# Side-chain swaps in a minibinder against a clostridial ferredoxin-type protein

A lone tryptophan sat in a loop of the target, a 4Fe-4S ferredoxin-type domain-containing protein from Clostridia. A 79-residue minibinder faced it and its neighbours, mainly through helices 3 and 4. All structures and binding effects described here were computed, and none was measured.

Target sequence: MKIEIDSQWCKGCALCVRACKKGVLTIGGERSRGGYLMPFAKNPGACIGCRMCERSCPDVCISVSRE

Starting binder: GDDEEIIKSNPELQKKYNKYADKLKKIVKKGAKTVDDLKDPFTKIVTEVIKEIPNDEEVIAAKKALKKKAKKMIKDKNS

Backbone model:
């Protein structure tokens, strides 16, 4: 699974981290354009493709796709 | 891509999408030029989309299509 995060729109709300039941995402790493710490895929191998992170994001900053 | 095809194949979803796309277009016509201008109004629109569309695949497709449209409108204004 490929996980992409949009650094231009992300506001760091962490809803995607909370929605992920498999511990794939965590807050940290780089800051977005607005200065917020962004989510990143700490454990991408645990991703099952349920897309709950995508459903939860109010800024549409996270995308999950097959490689 | 796939998001556009999901919307095109479902007339009820297409109608809902068109409503939100029109709201987005109006905000851009009022003078929104950059990501910073559009971020907060876009968040409000998407929050409504999440509430209105219960089906996971449909809501994800609608949200992603709206995001692509928002980015294109900003790009077109800046080119």
């Amino acid at each position: 699974m490929k996980i992409e995060i949009d650094s231009q729109w992300c506001k760091g709300c962490a809803l995607c981290v909370r929605a992920c039941k498999k511990g794939v995402l965590t807050i940290g790493g780089e800051r977005s354009r607005g200065g917020y710490l962004m989510p990143f895929a700490k454990n991408p191998g645990a991703c099952i493709g349920c897309r709950m992170c995508e459903r939860s994001c109010p800024d549409v900053c996270i995308s999950v796709s097959r490689e | 891509g796939d998001d556009e095809e999901i919307i095109k194949s479902n007339p009820e979803l297409q109608k809902k999408y068109n409503k939100y796309a029109d709201k987005l277009k109006k905000i851009v016509k009022k003078g929104a030029k950059t990501v910073d201008d559009l971020k907060d109004p876009f968040t409000k629109i998407v929050t409504e989309v999440i509430k209105e569309i219960p089906n996971d695949e449909e809501v994800i497709a609608a949200k992603k299509a709206l995001k692509k449209k928002a980015k294109k409108m900003i790009k077109d204004k800046n080119s």

Each mutant was made from, and compared with, the best binder so far, called the reference.

## Lys63→Arg/Lys67→Glu

Both lysines lay in helix 4. Lys63 hydrogen-bonded to the target backbone at Glu54, Arg55 and Cys57, while Lys67 paired with target Asp6 and bonded to the backbone of Asp59 and Val60.

The mutant ranked far lower and could not be placed reliably on the target. Glutamate cannot donate those hydrogen bonds and probably repelled Asp6, although the bulkier arginine may also have contributed.

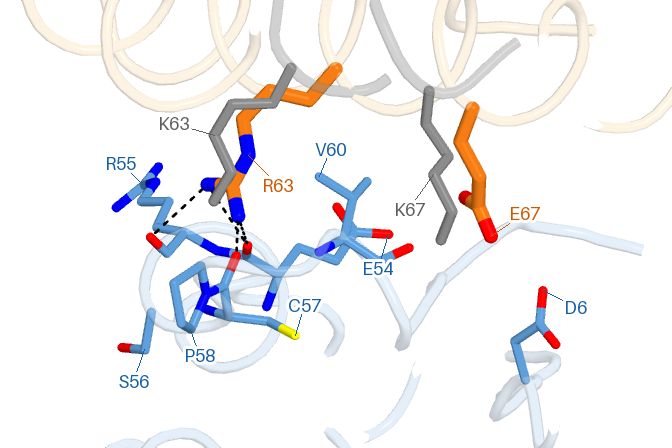
Lys63→Arg/Lys67→Glu near target Asp6, Glu54, Arg55 and Val60, with old side chains gray, new ones orange and target residues blue. Here and below, any dashes link polar atoms that lie close in one sampled model; the description keeps to bonds found in a majority of the models.

## Glu57→Asp/Lys64→Arg

In helix 4, Glu57 had no steady partner, whereas Lys64 formed a salt bridge with target Glu54 and a hydrogen bond with target Ser63.

The predicted effect was about neutral, so the reference stayed. Asp57 only grazed target Arg51. Arg64 lost the serine bond but kept the salt bridge, which may have been enough.

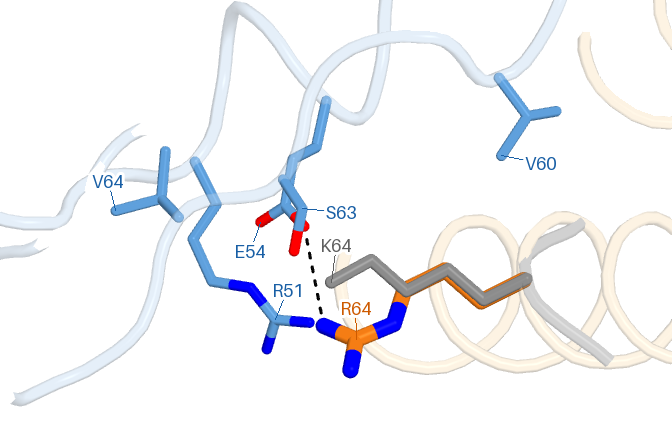
Lys64→Arg beside target Arg51, Glu54 and Ser63.

## Lys39→Leu/Lys71→Phe

Lys39 in helix 3 lay against target Trp9 and Lys11 and bonded to the Gln8 backbone. Lys71 in helix 4 paired with target Asp6.

The ranking hardly moved, and neither swap was kept. Both new side chains touched Trp9, while binder Pro54 and Ile74 lost their contacts. Either the lysines' polar bonds mattered little or the new packing offset their loss.

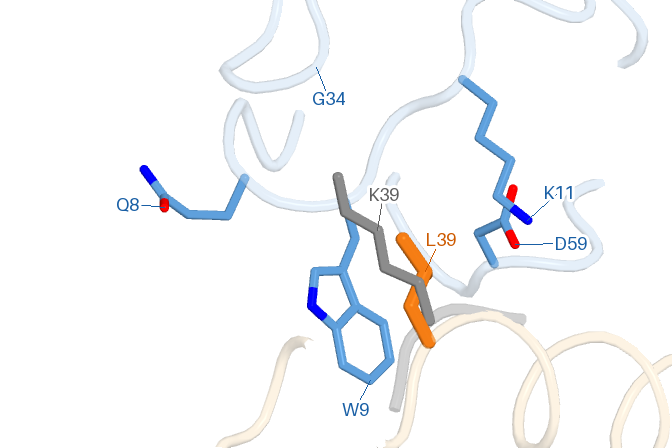
Lys39→Leu with target Gln8, Trp9 and Lys11.

## Val35→Thr/Ile60→Val

Val35 in helix 3 rested on target Trp9, and Ile60 in helix 4 spanned target Arg51, Glu54 and Arg55.

The modelled interaction got weaker. Thr35 still met Trp9, but Val60 reached only Arg55, and the backbone of binder Pro54 lost its bond to that arginine. Reduced packing, a polar hydroxyl beside the tryptophan ring, or both could have been responsible.

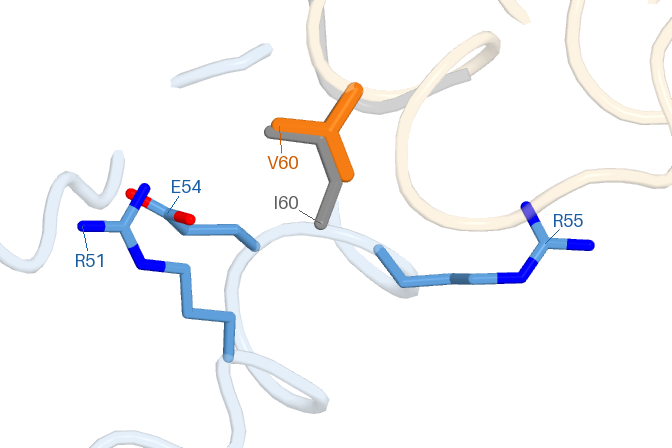
Ile60→Val against target Arg51, Glu54 and Arg55.

## Val35→Ile/Lys63→Met

Val35 touched target Trp9, while Lys63 lay against target Val60 and donated hydrogen bonds to the nearby backbone.

The calculation favored this pair, which became the reference. Ile35 stayed on Trp9, Met63 packed against Arg55 and Val60, and the backbone of binder Ile50 gained a bond to target Arg55. Methionine may have filled the space without the cost of burying a charge, but neither swap was tested alone.

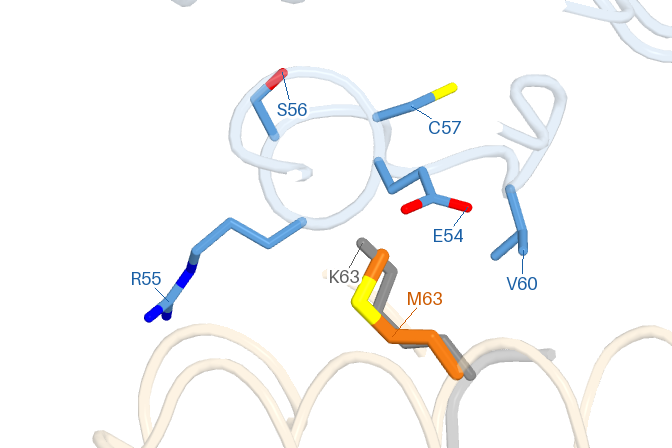
Lys63→Met among target Glu54, Arg55, Cys57 and Val60.

## Gly1→Ser/Val59→Thr/Lys71→Glu

Gly1, at the binder's N-terminus, made no lasting contact. In helix 4, Val59 leaned on target Arg55 and Lys71 paired with target Asp6.

Together the swaps were predicted to improve binding, and all three were carried forward. Ser1 remained free, Thr59 added a hydrogen bond to Arg55, and binder Lys39, Ile53 and Lys64 gained bonds involving backbone atoms. These gains perhaps outweighed placing Glu71 near the like-charged Asp6.

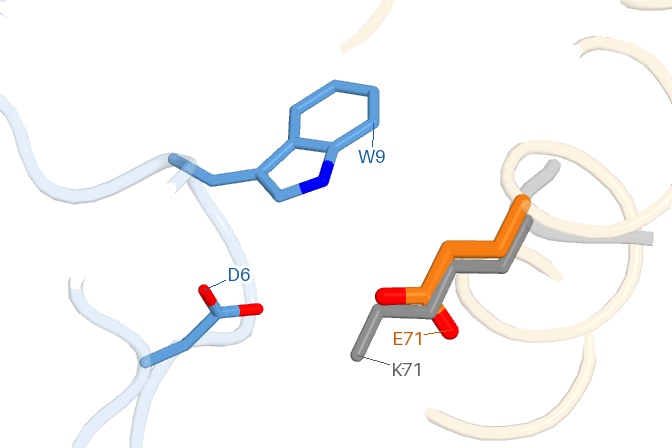
Lys71→Glu near target Asp6 and Trp9.

## Phe42→Trp/Glu71→Asp

Phe42 in helix 3 nestled against target Trp9, Asp59 and Val60, and Glu71 sat near target Asp6.

The predicted effect was strongly negative. Trp42 kept its neighbours and bonded to the Asp59 backbone, and Asp71 bonded to Trp9. However, binder Lys39 left Trp9 and Lys64 lost its bond to the target Ile62 backbone. The larger ring may have shifted the helices, though the contacts did not clearly explain so large a drop.

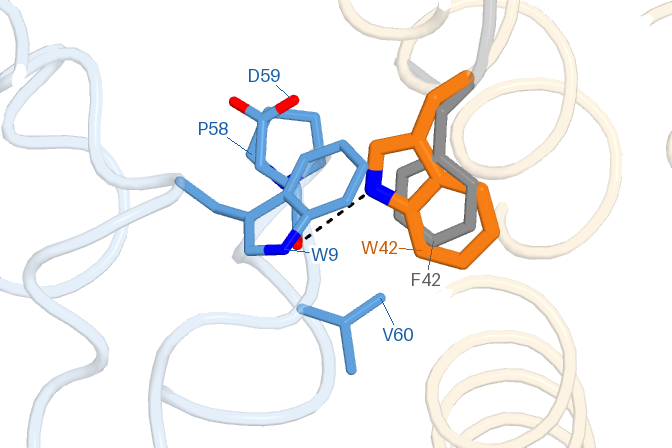
Phe42→Trp with target Trp9, Pro58, Asp59 and Val60.

## Ile35→Met/Val46→Ile/Lys64→Arg

Ile35 touched target Trp9 and Arg33, and Val46, further along helix 3, covered target Pro58 and Val60. Lys64 engaged target Glu54, Ile62 and Ser63.

This mutant ranked lower. Met35 additionally reached target Gln8 and Ile46 kept the same partners, but Arg64 lost the Ile62 and Ser63 bonds, and binder Leu38 came off Trp9. Arg64 had been tolerated earlier, so the helix 3 swaps may have mattered more.

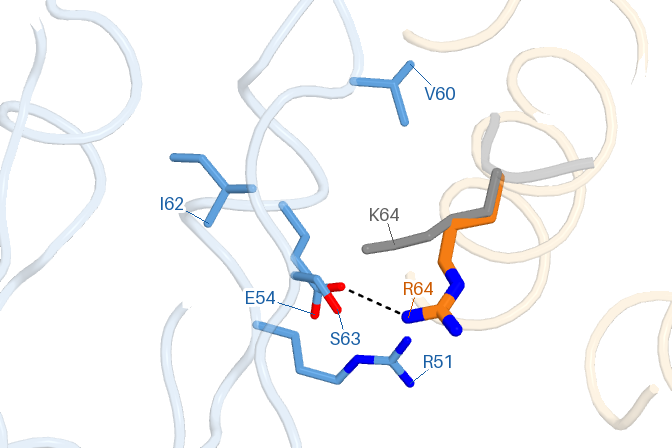
Lys64→Arg near target Glu54, Ile62 and Ser63.

## Leu38→Ile/Phe42→Asp

Both helix 3 residues lay against target Trp9, with Phe42 also covering Asp59 and Val60.

The calculation heavily disfavored the pair, and no dependable binding arrangement emerged. The likeliest cause was trading an aromatic ring for a short acid beside target Asp59, although the Leu38 swap could have added to it.

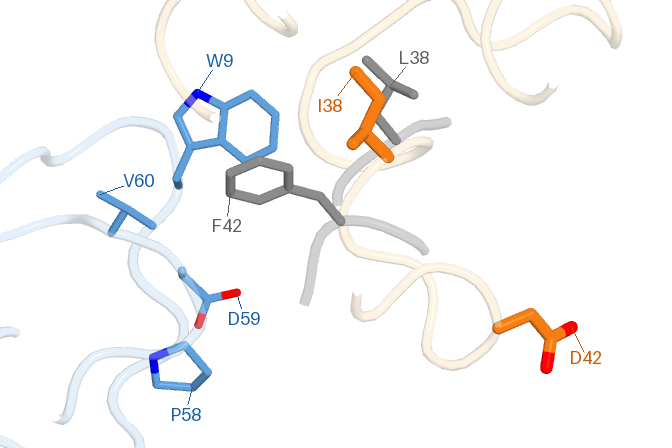
Leu38→Ile/Phe42→Asp laid onto the reference pose, with target Trp9, Asp59 and Val60.

## Ile35→Leu/Val46→Ala

Ile35 contacted target Trp9 and Arg33, while Val46 sat over target Pro58 and Val60.

Here the modelled interaction became much weaker. Leu35 retained only Trp9 and Ala46 only Pro58. Binder Leu38 also left Trp9, and Lys39 let go of target Lys11. Alanine probably left a hydrophobic gap, and the reshaped residue 35 may have unsettled its neighbours.

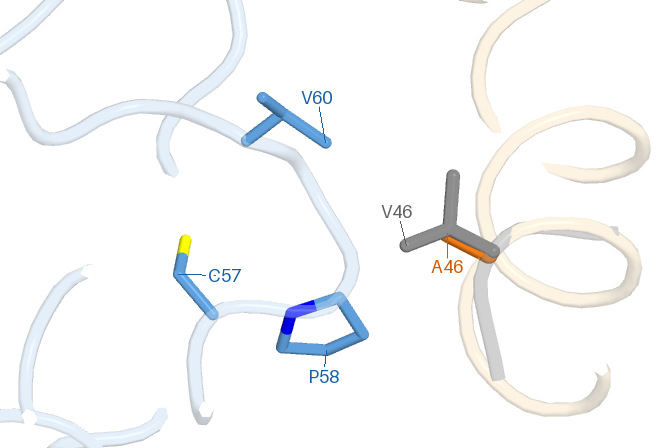
Val46→Ala beside target Cys57, Pro58 and Val60.

## Ile35→Gln/Lys64→Gln

Glutamine replaced both Ile35, which lay on target Trp9 and Arg33, and Lys64, the salt-bridge partner of target Glu54.

The swaps were predicted to impair binding. Gln35 kept Trp9 and bonded to the target Gln8 backbone, but left Arg33. Gln64 hydrogen-bonded to Glu54 and target Ile62. Neutral hydrogen bonds apparently did not make up for the lost charge pair and hydrophobic surface.

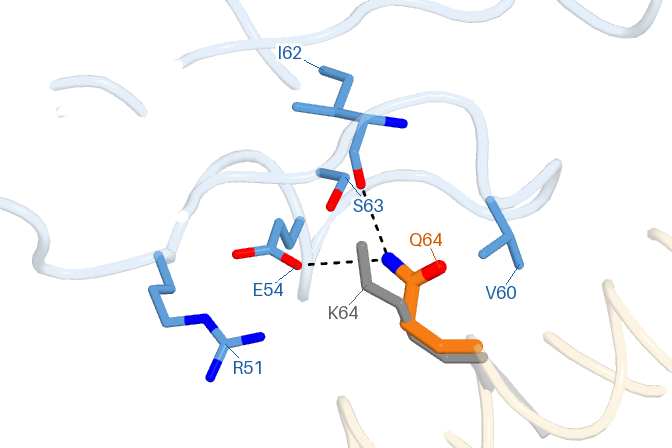
Lys64→Gln with target Glu54, Ile62 and Ser63.

## Pro54→Phe/Lys67→Gln

Pro54, in the loop between helices 3 and 4, bonded through its backbone to target Arg55. Lys67 linked target Asp6, Trp9, Asp59 and Val60.

The result ranked far below the reference, and its position on the target was uncertain. Losing the Lys67 charge was a plausible cause, as in the first mutant, but removing proline could also have loosened the loop.

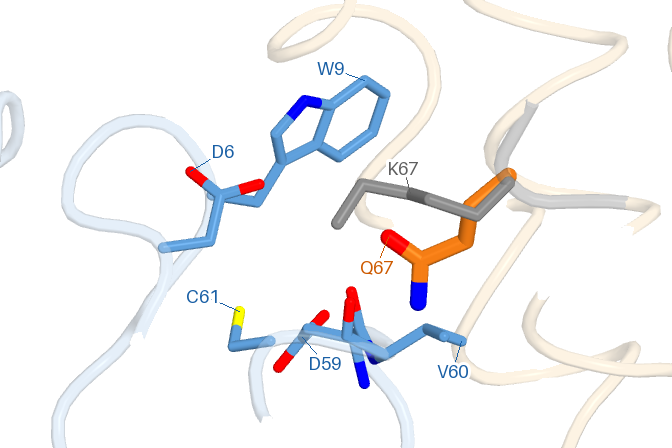
Lys67→Gln laid onto the reference pose, near target Asp6, Trp9, Asp59 and Val60.

## Pro54→Ser/Lys64→Glu/Glu71→Asp

The Pro54 backbone held target Arg55, Lys64 paired with target Glu54, and Glu71 lay near target Asp6.

A large negative effect was predicted, with no trustworthy model of the complex. Glu64 would have turned an attraction into a repulsion. Still, positions 54 and 71 had each been changed in another strongly disfavored mutant, so the cause remained open.

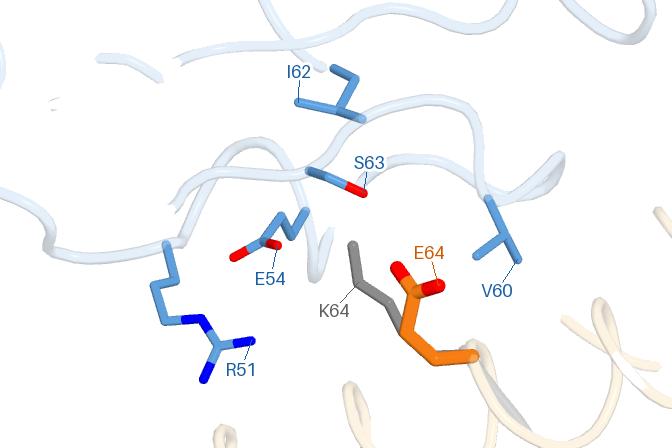
Lys64→Glu laid onto the reference pose, beside target Arg51, Glu54 and Ser63.

## Asp40→Tyr/Phe42→Met/Asp56→Gln

Asp40 in helix 3 and Asp56 in helix 4 formed salt bridges with target Lys11 and Arg55, respectively. Phe42 bridged target Trp9, Asp59 and Val60.

This combination was disfavored by the calculation. Tyr40 and Gln56 still touched their partners without charge pairing, Met42 reached only Trp9, and binder Pro54 and Thr59 lost their bonds to Arg55. New hydrogen bonds, including one from Gln56 to the target Cys50 backbone, seemingly could not compensate.

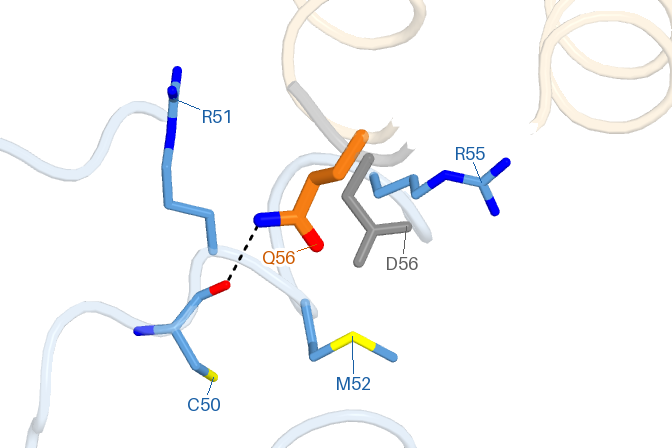
Asp56→Gln among target Cys50, Arg51, Met52 and Arg55.

## Leu38→Phe/Lys64→Gln

Leu38 rested on target Trp9, and Lys64 held target Glu54, Ile62 and Ser63.

The modelled interaction weakened. Phe38 stayed on Trp9, while Gln64 again gave up the salt bridge and the Ser63 bond. Both Gln64 mutants had now ranked lower, suggesting that the positive charge helped, though each carried a second swap.

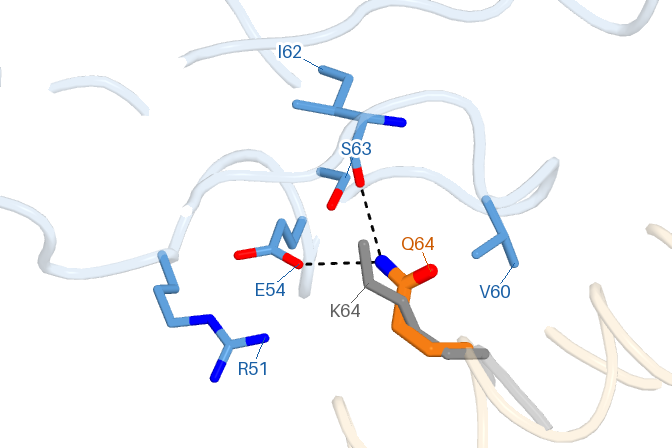
Lys64→Gln near target Arg51, Glu54, Ile62 and Ser63.

## Lys39→Ala/Lys77→Ala

Lys39 lay against target Trp9 and Lys11, close to the positively charged target Arg33. Lys77 in helix 4 had no steady contact.

The mutant ranked higher and became the reference. Ala39 kept the Trp9 contact and its backbone bond to Lys11. Relief of repulsion was plausible, but Leu39 had also removed this charge, in a different background, without a gain. Small size or the Lys77 swap may therefore have contributed.

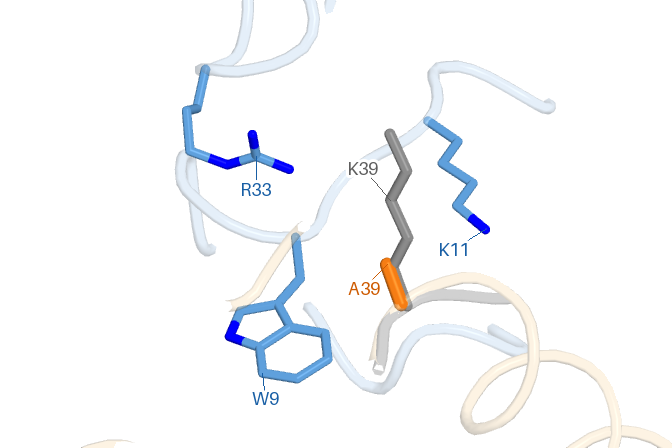
Lys39→Ala with target Trp9, Lys11 and Arg33.

## Val35→Ile/Lys63→Met, Gly1→Ser/Val59→Thr/Lys71→Glu and Lys39→Ala/Lys77→Ala together

The best design carried these seven swaps. It ranked far higher than the starting binder, and its interface was predicted with confidence.

Final binder: SDDEEIIKSNPELQKKYNKYADKLKKIVKKGAKTIDDLADPFTKIVTEVIKEIPNDEETIAAMKALKKKAEKMIKDANS

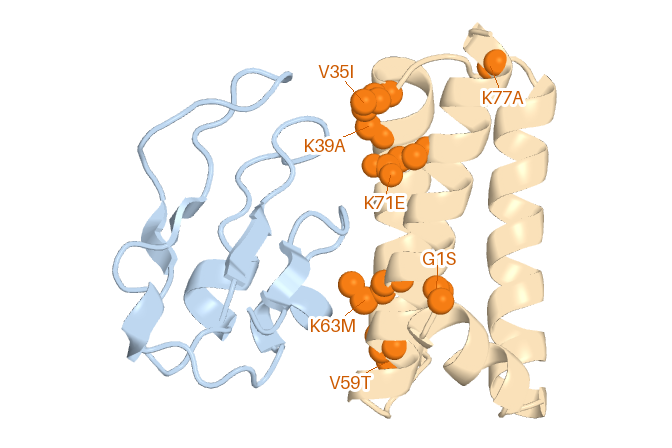
The final complex, with the target pale blue, the binder pale orange and side chains that differ from the start as orange spheres.

## What the target wanted

Every mutant combined swaps, so preferences at single positions were inferred. The predictions favored a closely fitted hydrophobic face over target Trp9, Pro58 and Val60, supplied by binder Ile35, Leu38, Phe42, Val46 and Met63. Shape seemed to count, since mutants with either larger or smaller side chains at 42 or 46 ranked lower.

Around that face, the calculation favored positive charges at binder 64 and 67, opposite target Glu54 and Asp6, and acids at binder 40 and 56, opposite target Lys11 and Arg55. It also favored surrounding Arg55 with hydrogen bonds from binder Thr59 and the backbone of Ile50, Ile53 and Pro54. A small neutral residue suited binder position 39, and the salt bridge from 71 appeared dispensable.

The changes to avoid, by these predictions, were an acid at binder 42, 64 or 67, a polar residue at 35, a shorter side chain at 46 or 60, and replacing Pro54. Extra hydrogen bonds did not by themselves earn a higher rank when packing or charge pairs were lost alongside them.